Scientist: The target is acyl carrier protein from Coriobacteriales.

Target sequence: MERSEIFAKVAEAIKETMGDDSLEISESSTLKDLGADSFDQLEIMVALEEAFDITLEDAAEDMSSVETVGQTVDIVSSQL

Starting binder sequence: STAPERQRAQERGSAEQVTRYIGLVAELESQLESGEITREQFGAKLKAVMLSIMAALRPLRAAKFAQ

This is the structural model for those sequences.
């Protein structure tokens, strides 16, 4: 799967979780600046599991420490 | 403060899990501060809490999109 496709799906999961389709998201965007807290990150992880048909449980600690959307894309890519 | 995340969770039907997560994390933080658990134990227990919450969120999300 191309990185750009992974990014698009990650961005959609974030918008869905935050309830804001107008969010401007790039790889350098931080989850904090997008308004996502630690519980939102758990919801984003579950949305990503469904979108990619993967399990993120082994990556849960790594996911809880990411700062940027690009780091999230890196973790998802590693689980494909 | 967790008010914005509680609002979003209510819109998705997961408000009980926000309350549960906050309570479990607060208990672990208290145990770490008091010295009841080590930082390594805190990390392991926090991961278990996260996995437990994710397990509860999966069926809630599936039920929402089945309608």
């Amino acid at each position: 799967m191309e990185r750009s496709e992974i990014f698009a799906k990650v961005a959609e999961a974030i918008k869905e979780t935050m309830g804001d389709d107008s969010l401007e998201i790039s790889e350098s965007s931080t989850l904090k600046d997008l308004g996502a807290d630690s519980f939102d990150q758990l919801e984003i992880m579950v949305a990503l599991e469904e979108a990619f048909d993967i399990t993120l449980e082994d990556a849960a600690e790594d996911m809880s420490s990411v700062e940027t959307v690009g780091q999230t894309v890196d973790i998802v890519s590693s689980q494909l | 403060s967790t008010a914005p995340e509680r609002q979003r969770a209510q819109e998705r039907g997961s408000a009980e899990q926000v309350t549960r997560y906050i309570g479990l994390v607060a208990e672990l933080e208290s145990q770490l501060e008091s010295g009841e658990i080590t930082r390594e134990q805190f990390g392991a227990k926090l991961k278990a809490v996260m996995l437990s919450i994710m397990a509860a969120l999966r069926p809630l999300r599936a039920a929402k999109f089945a309608q």

All structures and binding changes here are computed predictions, unconfirmed by measurement.

What is the verdict on R61->E in the binder?

Colleague: Strongly detrimental to predicted binding. In the parent sequence, R61 sits on the binder's second helix, forms salt bridges with target E16 and E50, and rests against target A47. The glutamate variant cannot be placed on the target with confidence, but a negative charge there would presumably turn attraction into repulsion. The edit is dropped.

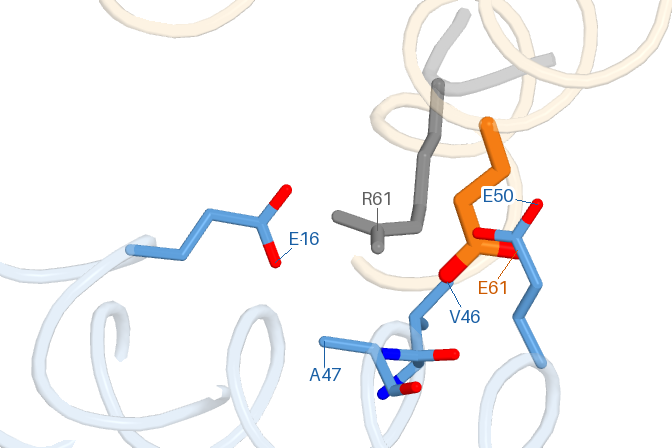
R61->E is overlaid on the parent's pose, with the old side chain in gray, the new one in orange, and target E16, V46, A47 and E50 in blue. Dashes in these pictures mark polar contacts in a single prediction; the text counts only contacts that most of the models share.

Scientist: Could R61->Y boost the binder's affinity?

Colleague: No, it is predicted to reduce binding sharply. Tyrosine hydrogen-bonds to target E43 and lies against target V46 and A47, but the salt bridges are gone, and binder R12 and M50 lose some packing. A neutral ring seems a poor substitute for a positive charge among these glutamates, so R61 stays.

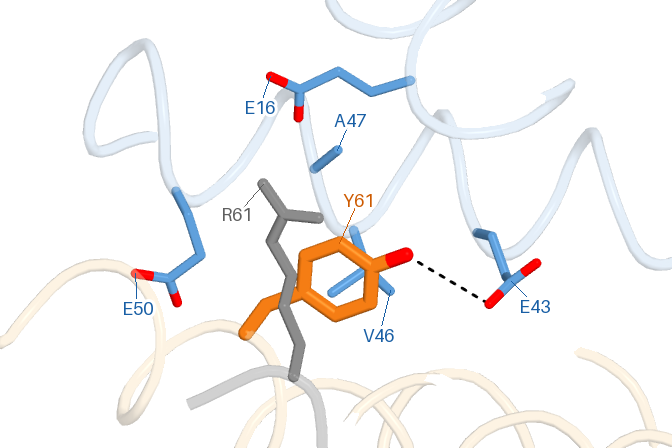
R61->Y is shown with target E16, E43, V46, A47 and E50.

Scientist: Does the S14->K candidate outperform the parent sequence?

Colleague: Yes, it is predicted to bind better. On the binder's first helix, S14 hydrogen-bonds to target E43. Lysine makes that a salt bridge and lays its longer chain against target F39 and E43. Elsewhere, binder E5 no longer crowds the like-charged target D37, though binder R8 loses touch with target M18. Better charge matching and added packing probably account for the gain, and K14 joins the parent sequence.

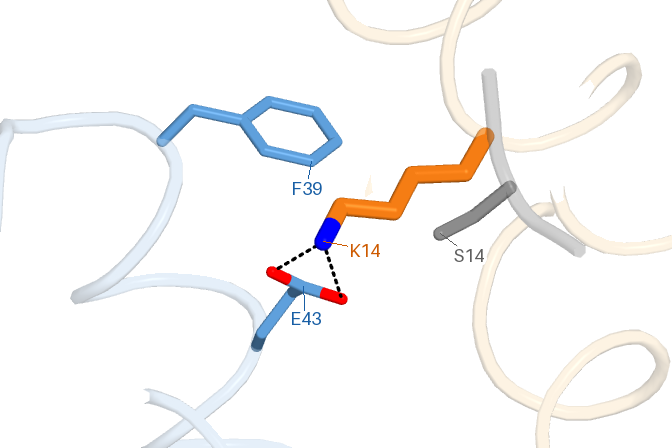
S14->K is shown with target F39 and E43.

Scientist: Does K64->N leave binding unchanged?

Colleague: No, predicted binding falls steeply. K64, near the end of the binder's second helix, only grazes target E16, and the asparagine variant has no reliable bound model. So slight a contact does not explain the drop, although the positive charge may matter at a distance on this acidic surface. K64 is kept.

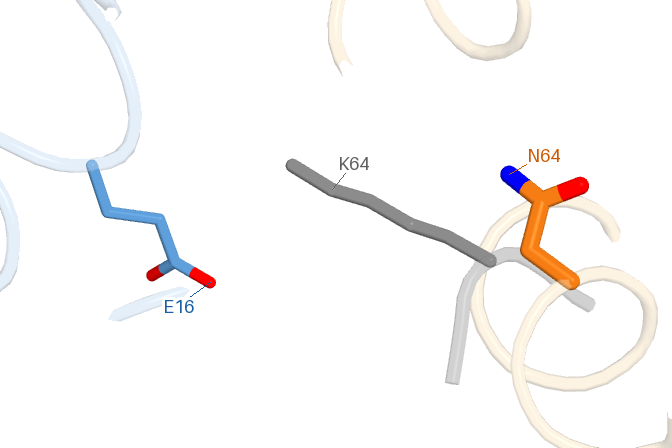
K64->N is overlaid on the parent's pose beside target E16.

Scientist: What is the verdict on M50->V?

Colleague: Detrimental, by the prediction. From the binder's second helix, M50 reaches target L42, A60 and S64, whereas valine reaches only L42. The lost contacts need not be the cause: valine is short and branches next to the backbone, so it may fill the space less well and suit the helix less. The parent sequence keeps methionine.

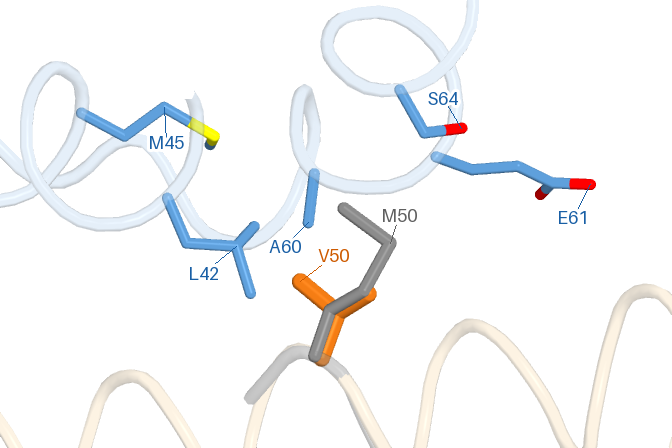
M50->V is shown with target L42, M45, A60, E61 and S64.

Scientist: Could K14->R together with R58->N strengthen binding?

Colleague: No, the pair is expected to weaken it greatly. Binder R14 keeps the lysine's contacts with target F39 and E43 and adds a salt bridge to target D40. On the second helix, binder N58 gives up the arginine's bridge to target E49 and only brushes target V46 and E50. That loss is a plausible cause, but the edits are not separated, and neither is kept.

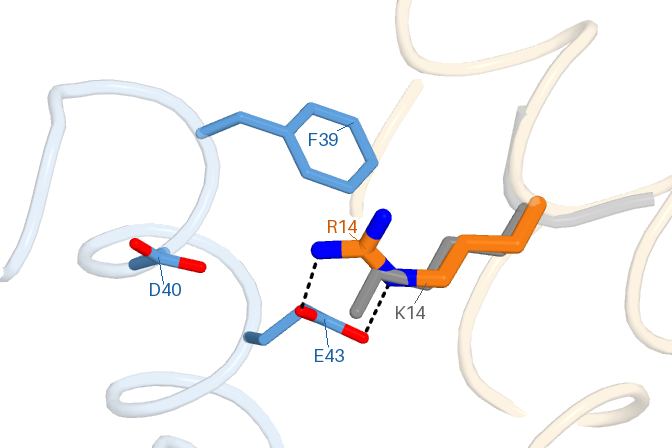
K14->R is shown with target F39, D40 and E43.

Scientist: Does the candidate with Y21->F and M54->R bind better than the parent sequence?

Colleague: No, it is predicted to underperform by a wide margin. On the first helix, binder F21 covers target S38, F39 and L42 as the tyrosine does. On the second, binder R54 retains methionine's contacts with target L42, M45 and V46, adding a salt bridge to target E49 and a hydrogen bond to the backbone of target L56. Putting a charge against that hydrophobic patch may cost more than the new bonds repay, though the pairing leaves this uncertain. Both edits are dropped.

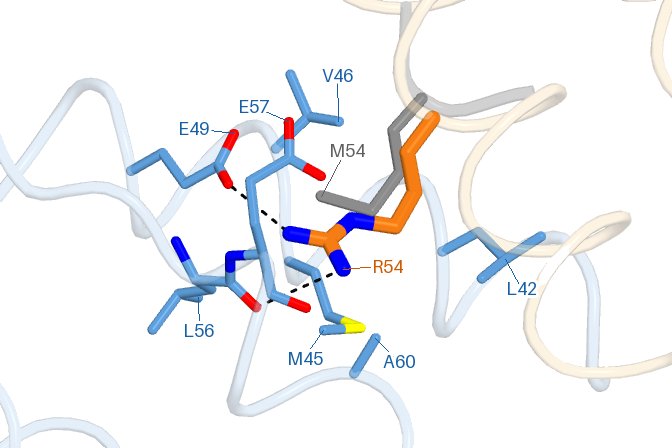
M54->R is shown with target L42, M45, V46, E49 and L56.

Scientist: Do Q17->S and R61->W leave binding unchanged?

Colleague: No, computed binding goes far down. Binder position 17, on the first helix, touches target F39 with either side chain. Binder W61 spreads over target E16, T17, E43, V46 and A47 but cannot form arginine's salt bridges, while binder Y21 and M50 lose some packing. This fits a need for positive charge at 61, although the serine may contribute. The parent sequence stands.

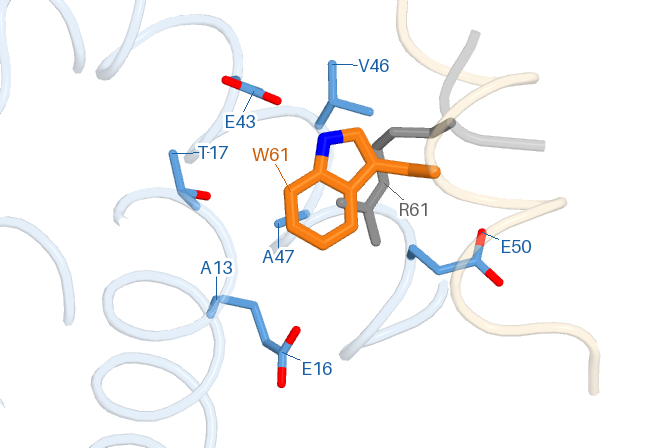
R61->W is shown with target E16, T17, E43, V46, A47 and E50.

Scientist: What is the verdict on L57->K with R61->F?

Colleague: Heavily detrimental in the prediction. Binder L57, on the second helix, normally nestles among target F39, L42, E43 and V46, with binder R61 bridging to target E16 and E50. No trustworthy pose emerges for this candidate. Possibly both edits are mismatched, one bringing charge to a largely oily surface and the other removing it from an acidic one. Neither goes forward.

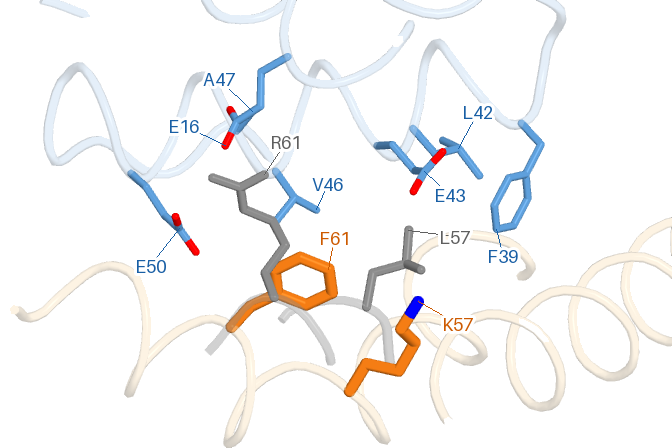
L57->K and R61->F are overlaid on the parent's pose with target E16, F39, L42, E43, V46 and E50.

Scientist: Could I53->K raise affinity?

Colleague: No, it is predicted to lower it substantially. I53, on the binder's second helix, presses against target F39 and L42. Lysine holds only L42, and binder K14 also loses its packing against target F39 and E43. New contacts from binder M50 and R58 do not make up the difference. Even on an acidic target, this spot appears to need a hydrophobic side chain, and I53 stays.

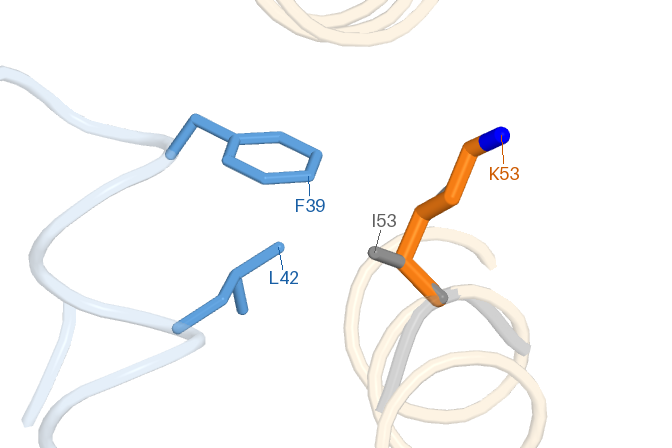
I53->K is shown with target F39 and L42.

Scientist: Does the candidate carrying Q17->Y and G43->R outperform the parent sequence?

Colleague: No, its modelled binding is far weaker. Binder Y17 touches target F39, as glutamine does. Binder G43, on the second helix, scarcely meets target E61, whereas arginine packs against it and forms a salt bridge. These contacts look favorable and do not explain the decline. Both edits are set aside.

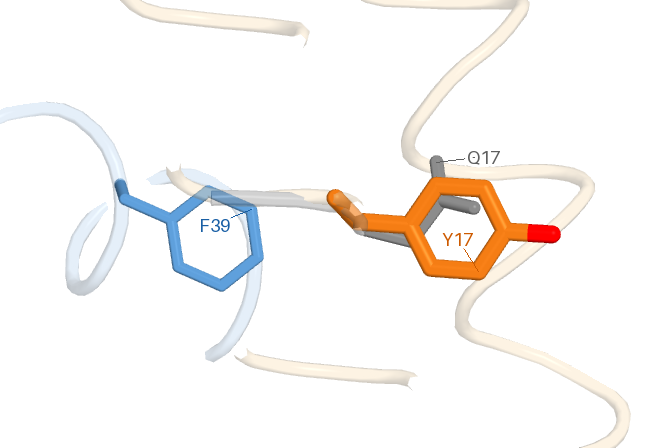
Q17->Y is shown with target F39.

Scientist: Does Q17->W alone leave binding unchanged?

Colleague: No, predicted binding drops a long way. Tryptophan still meets target F39, but binder K14 loses packing against target E43, and binder R61 against target V46, while binder M50 gains target M45. A bulky ring here may disturb how the rest of the binder sits, which could also apply to the tyrosine. Q17 remains.

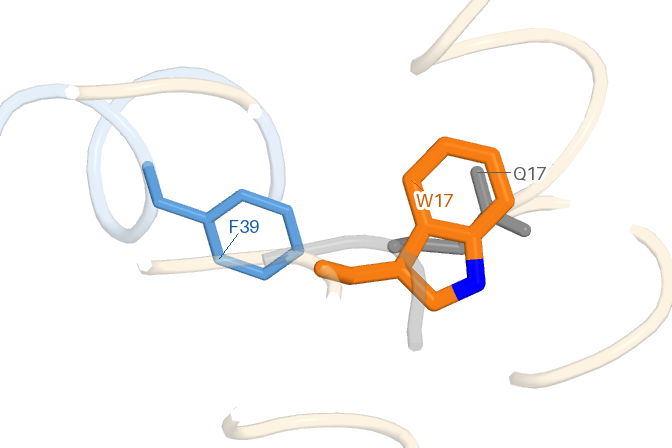
Q17->W is shown with target F39.

Scientist: And the verdict on Y21->R?

Colleague: Very detrimental to computed binding. The ring of binder Y21 lies across target S38, F39 and L42. The arginine variant has no dependable pose, so its contacts are unknown, but a flexible, charged chain probably covers that mostly nonpolar surface poorly. The tyrosine is retained.

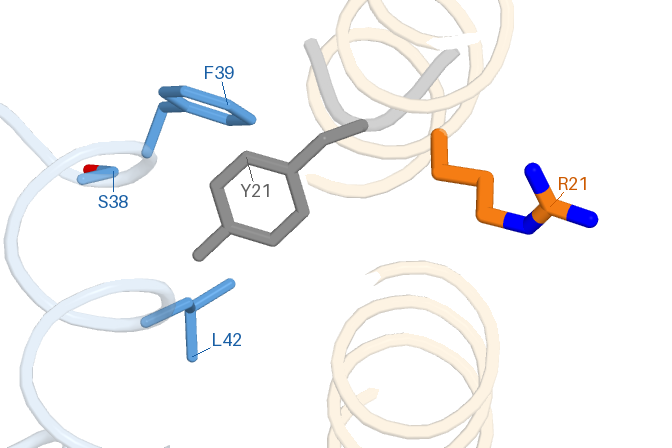
Y21->R is shown with target S38, F39 and L42.

Scientist: Could K64->R with F65->H boost binding?

Colleague: No, it is expected to stay about level. Binder R64 turns a glancing contact with target E16 into a salt bridge. Beside it, binder F65 skims target E16 and E50, and histidine skims only E50. Keeping a positive charge at 64 may be enough, with an extra bridge at the rim adding little. The parent sequence is unchanged.

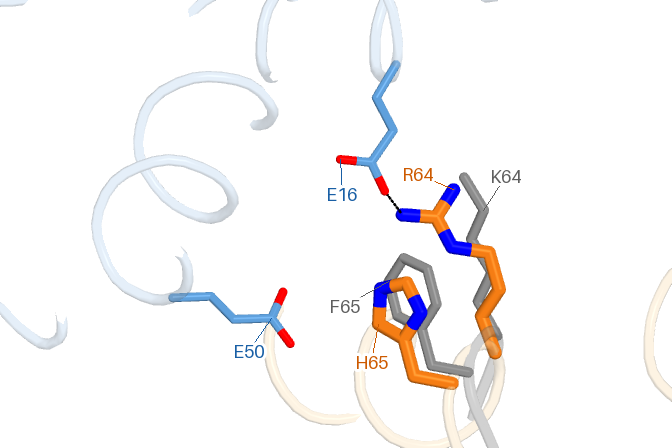
K64->R and F65->H are shown with target E16 and E50.

Scientist: Does the candidate with V18->R and I22->F outperform the parent sequence?

Colleague: Yes, it is predicted to bind far better. Both edits lie on the binder's first helix. V18 touches only target F39, and arginine keeps that contact while forming salt bridges with target D37 and D40. Binder I22 has no lasting contact, whereas phenylalanine settles against target D37 and F39. Elsewhere, binder R58 gains packing with target E57 and binder K14 loses some of its own. The pair seems to suit an aromatic residue flanked by acids, but neither edit can take the credit alone. Both enter the parent sequence.

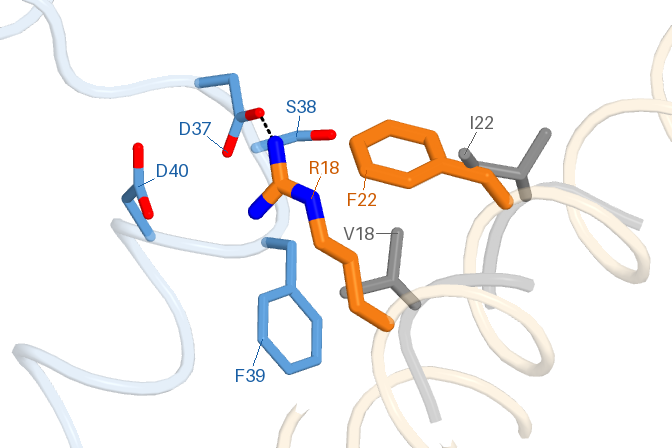
V18->R and I22->F are shown with target D37, S38, F39 and D40.

Scientist: Does Q10->F leave binding unchanged?

Colleague: No, predicted binding goes up. Q10, on the binder's first helix, makes no consistent contact, and phenylalanine only just reaches target E43, so direct contact explains little. The effect may be indirect: binder K14 regains its packing against target F39 and E43, and binder R61 adds a salt bridge to that glutamate, although binder L57 loses target V46. F10 is carried forward.

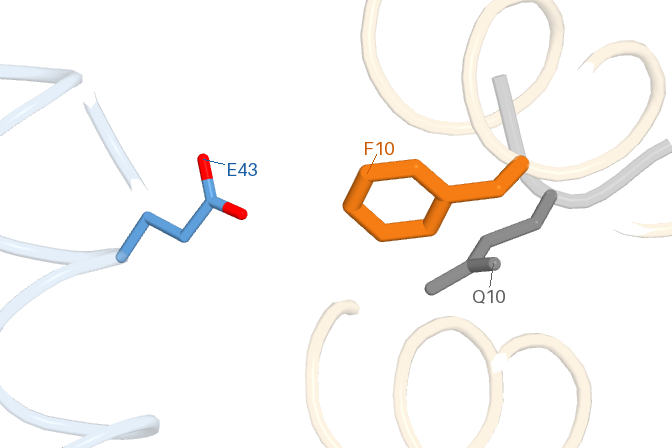
Q10->F is shown with target E43.

Scientist: What is the verdict on M50->L?

Colleague: Neutral for predicted binding. Like valine, leucine keeps target L42 and gives up target A60 and S64, yet here there is no clear penalty. Those outer contacts therefore look dispensable, and leucine's greater length or better fit to a helix may be the difference, though the parent sequence has also changed since then. M50 stays.

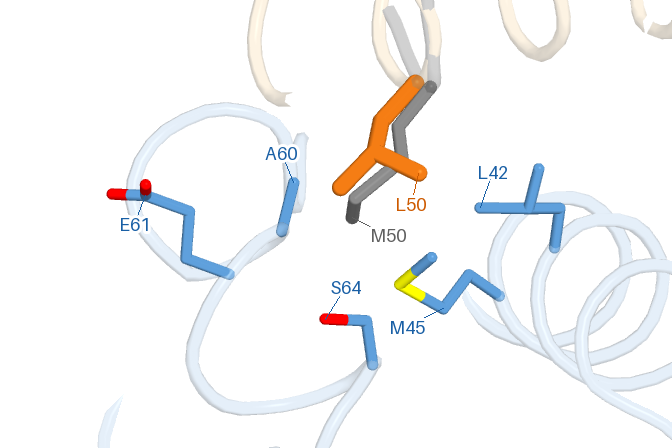
M50->L is shown with target L42, M45, A60, E61 and S64.

Scientist: Could R18->K improve affinity?

Colleague: No, modelled binding stays much the same. Lysine keeps the salt bridge with target D37 and the contact with target F39, but loses the bridge to target D40. A long, positive side chain seems sufficient without reaching both aspartates. The parent sequence keeps R18.

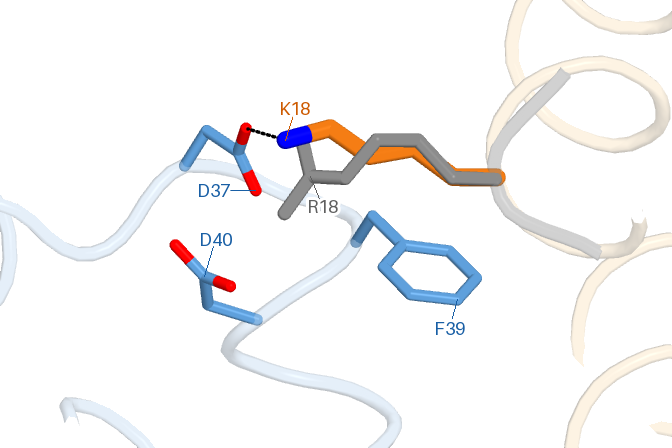
R18->K is shown with target D37, F39 and D40.

Scientist: Does the candidate with Y21->F and K47->L outperform the parent sequence?

Colleague: No, they are predicted to perform alike. Binder F21 still covers target S38, F39 and L42, without the hydrogen bond that tyrosine makes to S38 in this parent. On the second helix, binder K47 leans on target E61, while leucine only brushes target A60 and E61. Neither the hydroxyl nor that lysine looks essential, which points to M54->R as the likelier problem in the earlier pairing with Y21->F. Neither edit is adopted.

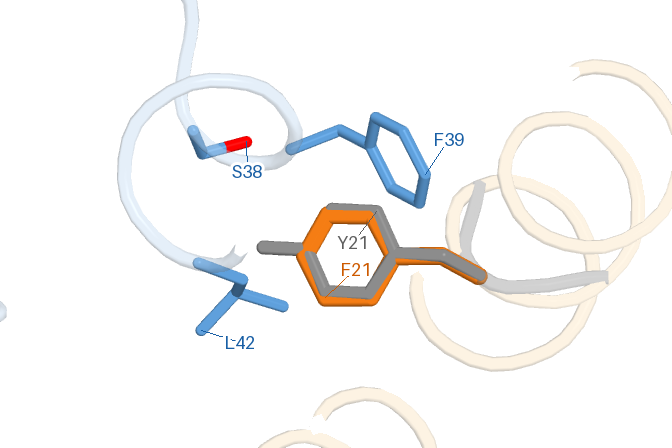
Y21->F is shown with target S38, F39 and L42.

Scientist: Which design ranks best overall?

Colleague: The one carrying Q10->F, S14->K, V18->R and I22->F, which is predicted to bind far better than the start and has a confidently modelled interface.

Its sequence is: STAPERQRAFERGKAEQRTRYFGLVAELESQLESGEITREQFGAKLKAVMLSIMAALRPLRAAKFAQ

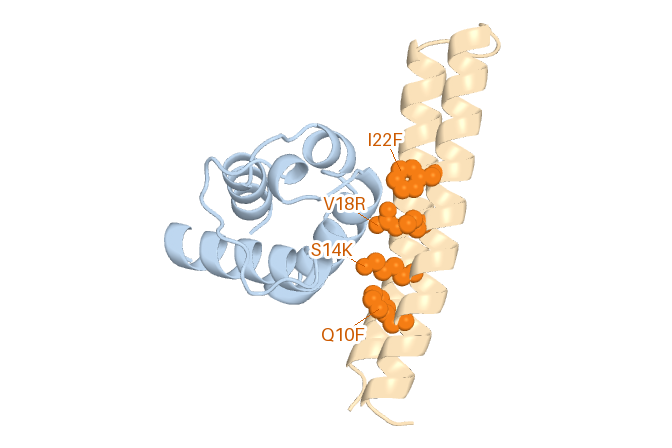
The final complex is shown with the target in pale blue, the binder in pale orange, and the side chains that differ from the start as orange spheres.

Scientist: What does this target want from a binder?

Colleague: The predictions favor a hydrophobic center bordered by positive charge. Target F39, L42, M45 and V46 are covered by aromatic rings at binder positions 21 and 22 and by nonpolar chains at 50, 53, 54 and 57, with methionine or leucine serving at 50. Around them, binder K14 pairs with target E43, arginine or lysine at binder 18 with target D37, binder R58 with target E49 and E57, and binder R61 with target E16, E43 and E50. The binder also fares well with phenylalanine at 10, glutamine at 17 and a positive residue at 64.

The predictions argue against replacing binder R61 with an acidic or aromatic residue, and against a bulky ring at 17, valine at 50 or asparagine at 64. They also disfavor positive charge in the center, clearly at binder 21 and 53 and, from paired edits only, at 54 and 57. Lysine and arginine are favored where they reach the target's acids and leave the hydrophobic center intact.